The target was the (2Fe-2S)-binding protein from Sphingomonadaceae.

Target sequence: MGSADHIAEGQASVHAVGGWQVLLTRHEDAIVAVNDRCTHAAARLSTGRIRRGALMCPLHGARFDLADGHCIGGAYPALRRFPVRESDGVVEVAVPATPPGMDEMPVDH

Starting antibody Fv, numbered sequentially along each chain: VH: EVQLQQSGPELVKPGASVKMSCKASGYTSKLTYYHWVKQKPGQGLEWIGYIFPSRGRIKYNEKFKGKATLTSDKSSSTAYMELSSLASEDSAVYYCARMTLTIVDDYWGQGTLVTVSA VL: NIMMTQSPSSLAVSAGEKVTMSCKSSQSVFIENVGFDGLAWYQQKPGQSPKLLIYWASFRDSGVPDRFTGSGSGTDFTLTISSVQAEDLAVYYCHQSLNSPTFGGGTKLEIK

Structure prediction before any mutation:
């Protein structure tokens, strides 16, 4: 299930969808949807920074390429990504029907 | 609306090369894969390769390495495929298609007919 | 490469009938960092380019009638047309996108 939203280049927002915490941003004019959870220590990526097409974890500085979610440098697993569609100002995001487990949720630090 | 306009049909001699184009319009995202697909008359679809201009990534079906060369012009939203050393088995319609893993925005060009004369 | 095997290769049905066609992959097409199967169904009507019907095994593309249903997971997938219409005459291809994309051989649907 998606929602209509204005998402600017390099700006992140977080949406609860089916229990998932979905980080949305725009990169090179495309909407990107990823799990708001760093694959190193589960920090909320939405509290980090976006620089030069990379999402930077606020806790340890891990960097993830917004084009495909991979960890730049390869130290950690790729981010969980979600299918996303933008049409006429409406953004639709598909999440698994199964709610996220503890290992798929961000934690506060 | 996104449209993929492919270059017109080609009639070529064996041994020649052909370069065809695929121009995207109506959508300006650079974060998209351009795939090329071969279809011989009355037969199925065969993936040739893709080019991802945003990151400069190119991947070929092993069968087409040395036969197909993929390039792009990011500023004009145009992808190109060159087929070399053409033979009769290369006579086919060649489609370009825009497909991405997480952005569901799948569009196909009208196809470019290549006929290699005997 | 992941081989995609479709069955049957062709079938003919009367309008209004239910149609089921199969796509099997030689290995799982589940994409770990996405959480969905990288499996799509395409429709190619005579003389036309392929058109996406179903993505991620079960999601209908925009404008696709709800009589088209994709199902399955892992290696076994099914496209179902609940009440076939005359305009559904086409070849249907499955397609995997996990790695080096591959198409199935197609299932030709004819209307009696």
């Amino acid at each position: 299930m998606g929602s209509a939203d204005h998402i600017a280049e390099g700006q992140a927002s977080v949406h609860a969808v089916g229990g998932w915490q979905v980080l949305l941003t725009r990169h090179e004019d495309a909407i990107v949807a990823v799990n708001d959870r760093c694959t190193h220590a589960a920090a909320r990526l939405s509290t980090g920074r976006i620089r030069r097409g990379a999402l930077m974890c606020p806790l340890h500085g891990a960097r993830f390429d917004l084009a495909d979610g991979h960890c730049i440098g390869g130290a950690y697993p790729a981010l969980r990504r979600f299918p996303v569609r933008e049409s006429d100002g409406v953004v639709e995001v598909a999440v698994p029907a199964t709610p996220p487990g503890m290992d798929e949720m961000p934690v506060d630090h | 609306e996104v449209q993929l306009q492919q270059s017109g049909p080609e009639l070529v001699k064996p041994g020649a090369s052909v370069k065809m184009s695929c121009k995207a319009s109506g959508y300006t995202s650079k974060l998209t894969y351009y795939h090329w697909v071969k279809q011989k008359p009355g037969q199925g679809l065969e993936w040739i390769g893709y080019i991802f201009p945003s990151r400069g990534r190119i991947k070929y079906n092993e069968k087409f390495k040395g036969k197909a060369t993929l390039t792009s012009d990011k500023s004009s939203s145009t992808a190109y495929m060159e087929l070399s050393s053409l033979a009769s088995e290369d006579s086919a319609v060649y489609y370009c298609a825009r497909m991405t893993l997480t952005i569901v925005d799948d569009y196909w060009g009208q196809g470019t007919l290549v006929t290699v004369s005997a | 490469n992941i081989m995609m095997t479709q069955s049957p290769s062709s079938l003919a049905v009367s309008a209004g009938e239910k149609v089921t066609m199969s796509c099997k992959s030689s290995q799982s097409v589940f994409i770990e960092n996405v959480g969905f199967d990288g499996l799509a169904w395409y429709q190619q009507k005579p003389g036309q380019s392929p058109k996406l019907l179903i993505y991620w095994a079960s999601f209908r593309d925009s404008g696709v009638p709800d009589r088209f249903t994709g199902s399955g997971s892992g290696t076994d997938f099914t496209l179902t047309i609940s009440s076939v219409q005359a305009e559904d005459l086409a070849v249907y291809y499955c397609h995997q996108s996990l790695n080096s994309p591959t198409f199935g051989g197609g299932t030709k649907l004819e209307i009696k």

All structures and effects described here were computed, with designs judged by interface scores rather than by experiment.

## Variant 1

VH T102I and V104S were made in CDR-H3 of the starting design, the first incumbent. That design could not be placed reliably on the target, so neither old residue had known contacts. The pair was predicted to be deleterious. The variant's placement was also uncertain, leaving no structural explanation.

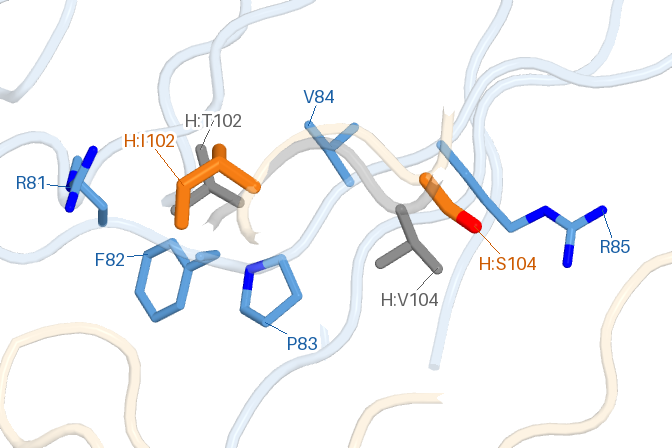
VH T102I and V104S near target R81 to R85, with old side chains gray, new ones orange and target residues blue. Throughout, dashed lines are the polar contacts of just the one model drawn; some don't hold up in repeat predictions, and the text doesn't count them.

## Variant 2

VH L31D put a charge into CDR-H1, while VH T102L made CDR-H3 more hydrophobic. Again, the old residues had no assignable partners. The variant was inferior by the score and yielded no dependable model of the complex.

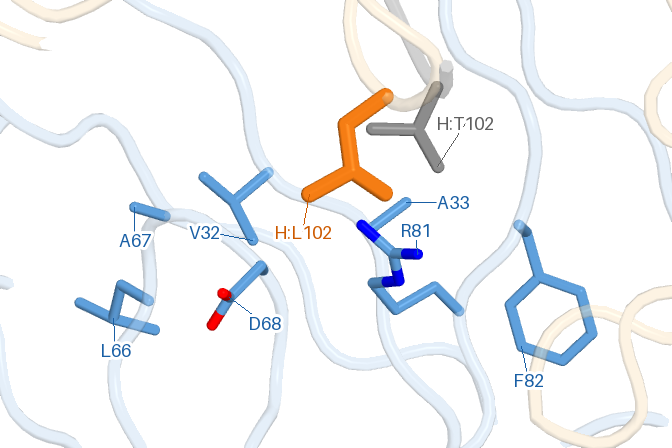
VH T102L with target V32, L66, A67, R81 and F82.

## Variant 3

VH S29D in CDR-H1 was paired with VL N33M in CDR-L1, both at positions with unresolved contacts. Predicted binding was weaker. The binding mode remained undefined, and the starting design stayed the incumbent.

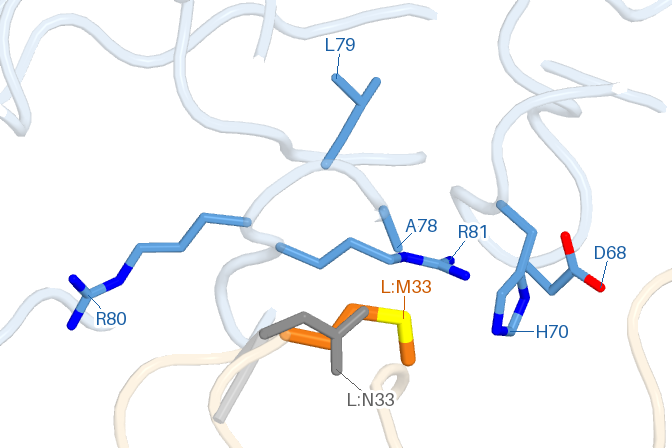
VL N33M with target D68, H70 and A78 to R81.

## Variant 4

VH T102I returned, this time with VL S62Y in CDR-L2. Neither old residue had an established contact. The combination was predicted to be beneficial and became the incumbent.

A credible complex now emerged. VH I102 lay against target R81, F82 and P83 and formed a main-chain hydrogen bond with target V84. VL Y62 rested on target R85, S87 and E92, hydrogen-bonding to the last. Isoleucine keeps threonine's branched shape without its hydroxyl, which plausibly suited the nonpolar F82 and P83, although either swap could have driven the gain.

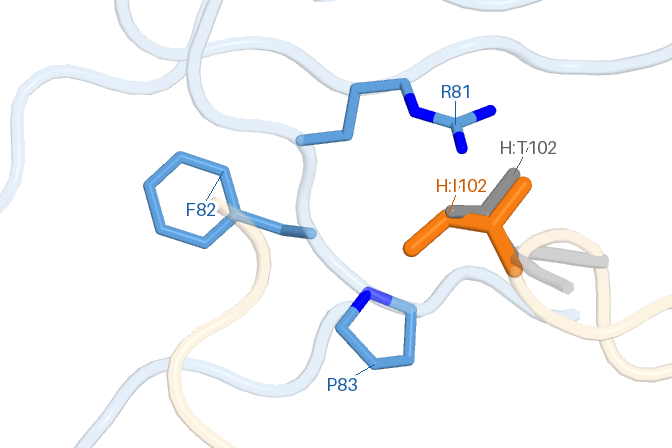
VH T102I with target R81, F82 and P83.

## Variant 5

VH S54K replaced a CDR-H2 serine that hydrogen-bonded to target E28, and VL V34R replaced a CDR-L1 valine that sat against target P83. Predicted binding was much weaker, and the complex could no longer be modelled with confidence. Lysine may have been too long for the serine's niche despite the acidic partner, or arginine may have been unwelcome near target R80 and R81.

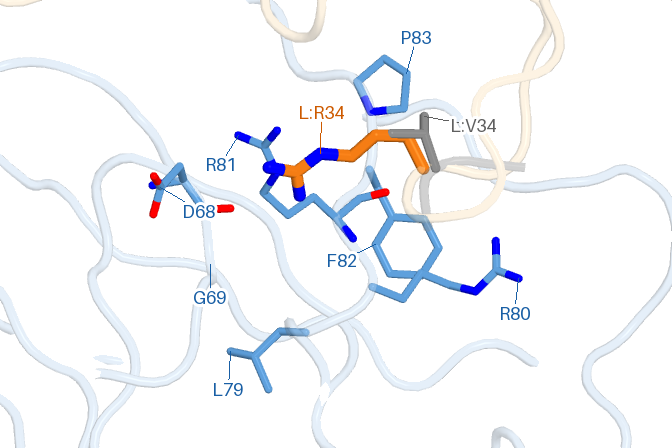
VL V34R, laid onto the earlier design's pose, with target D68 and R80 to P83.

## Variant 6

VH V104S was tested alone. The valine had shared a main-chain hydrogen bond with target V84 and leaned on target R85. The swap was predicted to be strongly deleterious, and no reliable placement survived. In this background, valine's bulk or its preference for an extended backbone may have steadied CDR-H3 along the target strand.

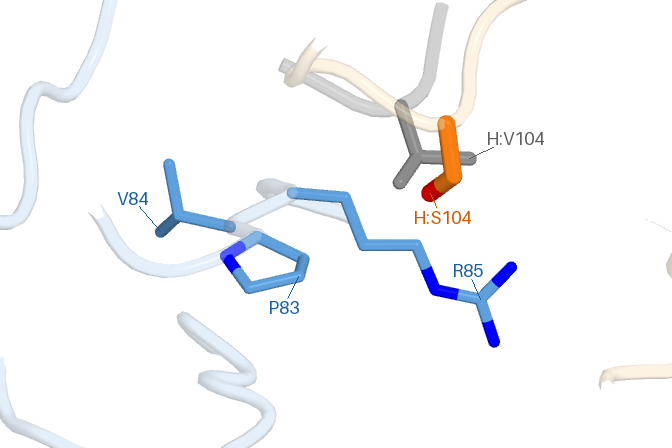
VH V104S with target P83, V84 and R85.

## Variant 7

VH I102L changed only the branching of the side chain that covered target R81 to P83 and whose backbone paired with target V84. The variant was far inferior by the score, with no trustworthy pose. Because the two residues are similar in size and hydrophobicity, the position probably depended on shape, with branching close to the backbone favoring the strand-like pairing.

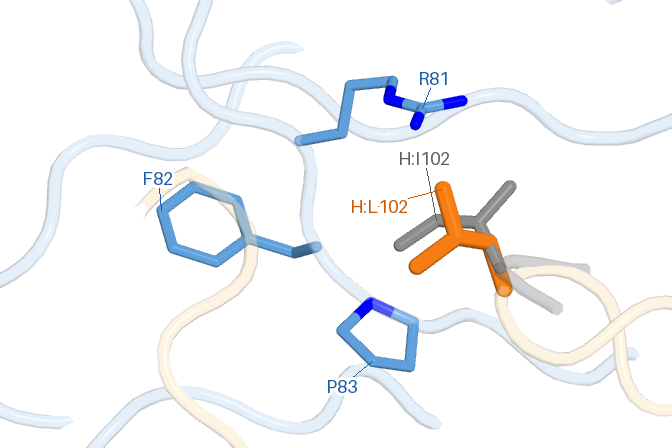
VH I102L with target R81, F82 and P83.

## Variant 8

VH Y27Q removed a CDR-H1 tyrosine that touched target D29 and hydrogen-bonded to its backbone. VL Y55R removed a framework tyrosine that only grazed target M1 and R85. The pair was predicted to be neutral, so the incumbent stood.

VH Q27 found no lasting partner, and VL R55 brought a positive charge close to target R85. VH I102 also lost target F82, and VH V104 lost its main-chain bond to target V84. These apparently unfavorable changes did not account for the level result.

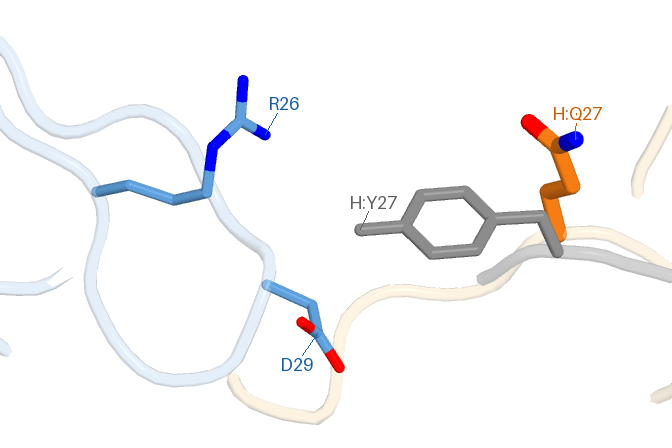
VH Y27Q with target R26 and D29.

## Variant 9

VL N33D altered a CDR-L1 residue whose backbone hydrogen-bonded to that of target R81. Predicted binding was far weaker, and the variant's position on the target became uncertain. An acid might have been expected to suit target R80 and R81, but the existing bond ran through the main chain. Asparagine perhaps supported the loop shape that this bond required.

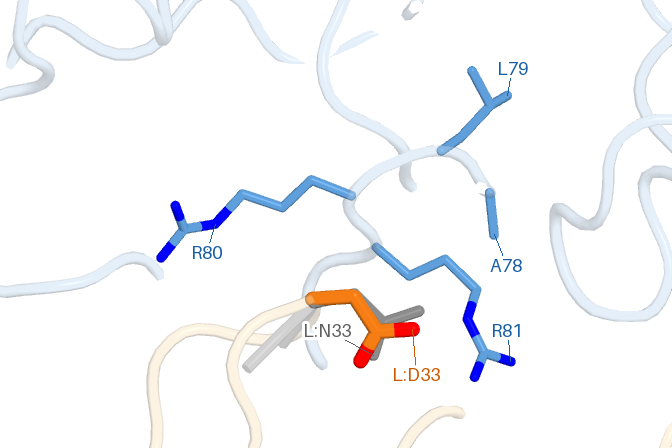
VL N33D with target A78 to R81.

## Variant 10

VH S29N enlarged a CDR-H1 residue that rested against target A30. The variant was superior by the score and took over as the incumbent. VH N29 kept that contact and also reached target D29. The longer, uncharged side chain likely covered more of this target turn without repelling its acids.

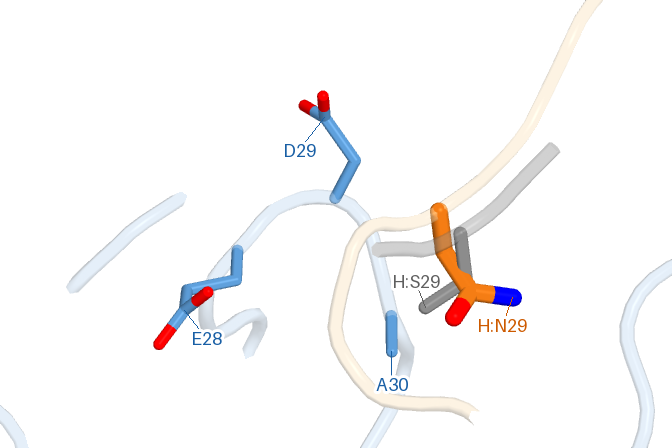
VH S29N with target E28, D29 and A30.

## Variant 11

VH T100N and V104S were combined in CDR-H3. The threonine had no persistent target contact, while the valine still paired with the backbone of target V84 and touched target R85. Predicted binding was much stronger, and both swaps were carried forward.

VH S104 hydrogen-bonded to the backbone of target V84 and stayed against R85. VH N100 made no stable contact, and VL D61 lost a salt bridge to target R85. The contacts alone did not explain so large a gain. Since V104S had been harmful by itself in variant 6, N100, or the recently added VH N29, may have changed how the loops sat and let serine fit.

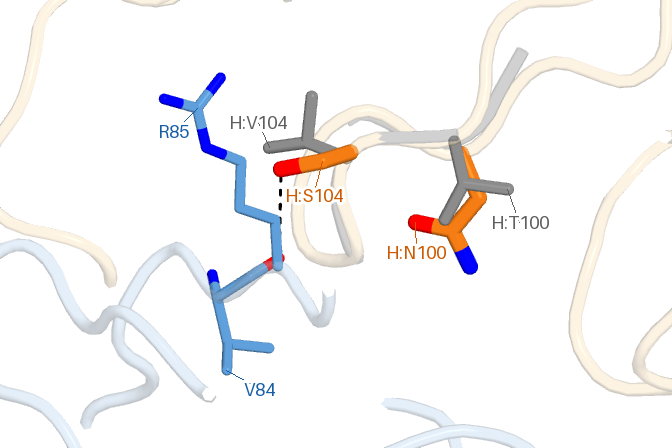
VH V104S and T100N with target V84 and R85.

## Variant 12

VH Y27F removed the hydroxyl from the tyrosine bonded to the backbone of target D29. VH R57P removed a CDR-H2 arginine that formed salt bridges with target D65 and D68. Together they were predicted to be strongly deleterious.

Neither new residue held on to the target, and the binder shifted, pulling VH N29 off target D29 and A30 and the VH K30 contact off target E28. Y27 had been replaced without net cost in variant 8, so the lost salt bridges or proline's rigidity were the likelier cause, though neither was isolated.

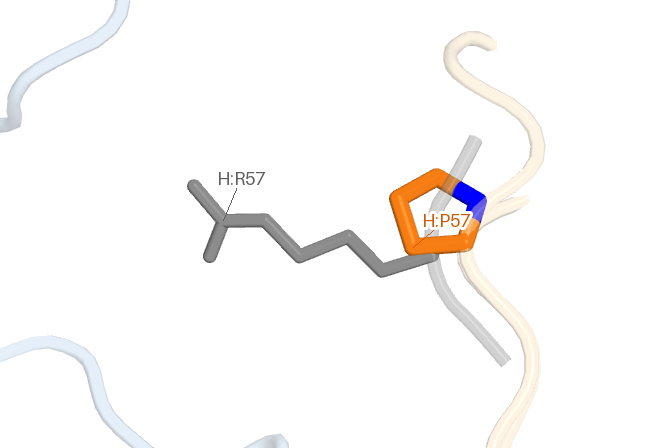
VH R57P, with the old binder laid onto the new pose and no target residue close enough to draw.

## Variant 13

VH N29P replaced the asparagine lying on target D29 and A30, and VH S54K again replaced the serine bonded to target E28. The variant was far inferior by the score and could not be placed reliably. Proline may have distorted CDR-H1, while a second poor result with K54 cast suspicion on the lysine too.

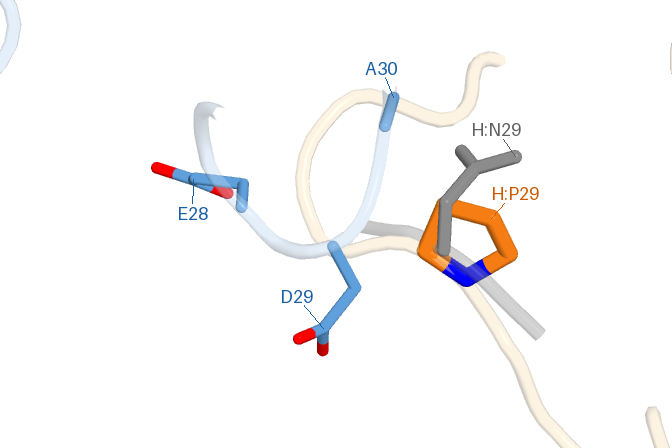
VH N29P, laid onto the earlier design's pose, with target E28, D29 and A30.

## Variant 14

VH L31Q changed a leucine nestled among target H27, A30 and A67. VL F36L shrank a CDR-L1 phenylalanine that spanned target P83, A94, V95 and P96. Predicted binding was markedly weaker.

VH Q31 kept the leucine's neighbors and added hydrogen bonds to target H27 and E28, and VL V34 gained a backbone hydrogen bond to target R80. VL L36, however, reached only target P83. The new polar bonds apparently could not repay the lost aromatic coverage, the cost of burying an amide, or both.

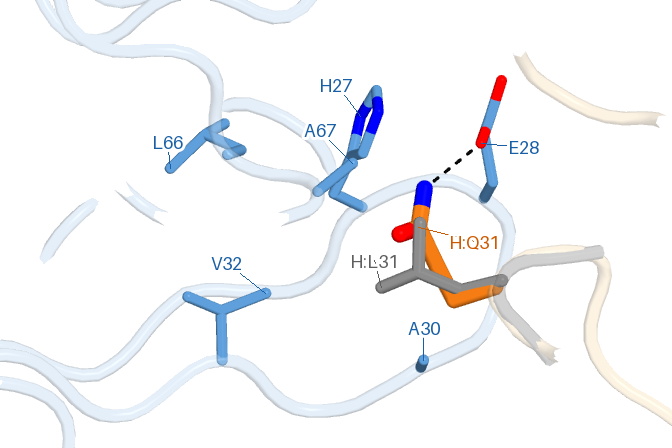
VH L31Q with target H27, E28, A30 and A67.

## Variant 15

VH T32H changed a CDR-H1 residue with no regular target contact, and VH S104V reverted the serine that bonded to target V84 and touched R85. The pair was predicted to be deleterious.

VH H32 stayed out of contact, while V104 regained its main-chain bond and lay against target V84 and R85. VL Y55 and D61 engaged target R85, and VH I103 reached target A30, but VH I102 lost target F82 and P83. That nonpolar contact may have mattered more than the additions, although the histidine could also have disturbed the loops.

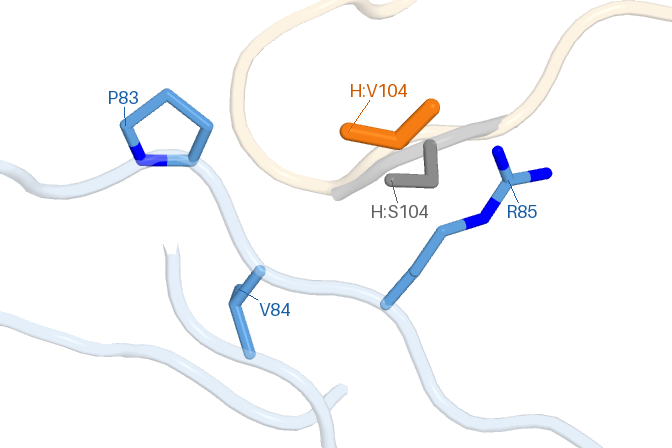
VH S104V with target P83, V84 and R85.

## Variant 16

VH R57K substituted lysine for the arginine bridging target D65 and D68, and VH I103S replaced a CDR-H3 isoleucine resting on target V84. Predicted binding was weaker. K57 maintained neither salt bridge, and S103 only brushed the valine. Charge alone seemed insufficient without arginine's reach and forked tip, and serine offered little nonpolar surface. Either loss could have explained the decline.

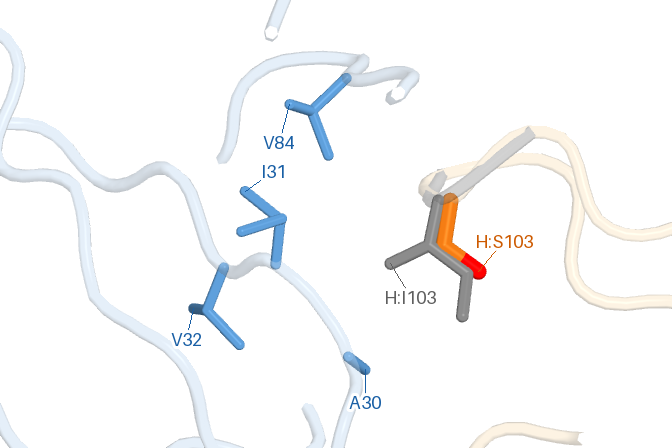
VH I103S with target A30, I31, V32 and V84.

## Variant 17

VH K30Q and S54Q both changed partners of target E28. The lysine had lain against it with a main-chain hydrogen bond, and the serine had also hydrogen-bonded to it. The variant was far inferior by the score.

The binder moved, leaving Q30 in marginal contact with target Q11 and Q54 without a steady partner. VH R55 also lost its hold on target H27, E28 and A67. The network around E28 probably helped fix the binder's orientation.

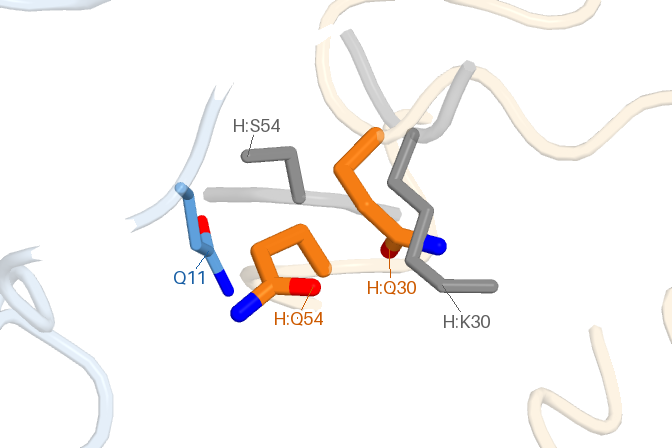
VH K30Q and S54Q, with the old binder laid onto the new pose, and target Q11.

## What the target wants

The best design was variant 11, carrying VH S29N, T100N, T102I and V104S with VL S62Y. It was far superior to the start by the score, and its interface was predicted with confidence.

Its sequence: VH: EVQLQQSGPELVKPGASVKMSCKASGYTNKLTYYHWVKQKPGQGLEWIGYIFPSRGRIKYNEKFKGKATLTSDKSSSTAYMELSSLASEDSAVYYCARMNLIISDDYWGQGTLVTVSA VL: NIMMTQSPSSLAVSAGEKVTMSCKSSQSVFIENVGFDGLAWYQQKPGQSPKLLIYWASFRDYGVPDRFTGSGSGTDFTLTISSVQAEDLAVYYCHQSLNSPTFGGGTKLEIK

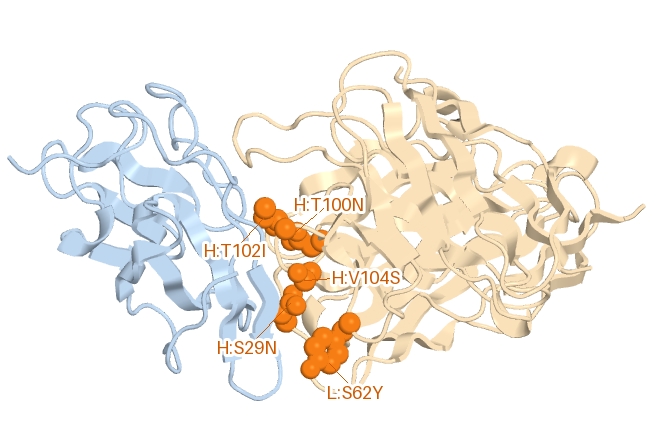
The whole final complex, with the target pale blue, the binder pale orange and side chains that differ from the start as orange spheres.

The predictions favored backbone pairing along target R81 to V84, surrounded by well-fitted nonpolar side chains. That meant isoleucine rather than leucine at VH 102, a hydrophobic residue at VH 103, and asparagine rather than aspartate at VL 33. VL V34, F36 and W56 gathered around target P83, with the F36 ring extending to target A94 to P96. Serine at VH 104 was favored only in the company of VH N29 and N100. VL Y62 was retained but was not among the final contacts.

On the acidic side, the predictions favored VH K30, a small S54, R55 and K74 around target E28, and arginines at VH 55 and 57 facing target D65 and D68. VH N29 suited target D29 and A30, with the nonpolar VH L31 and F52 against target A67.

Choices to avoid, on evidence from paired swaps, were long side chains at VH 54, proline at VH 29 or 57, lysine at VH 57, arginine at VL 34, and added polar bonds that came at the expense of hydrophobic coverage.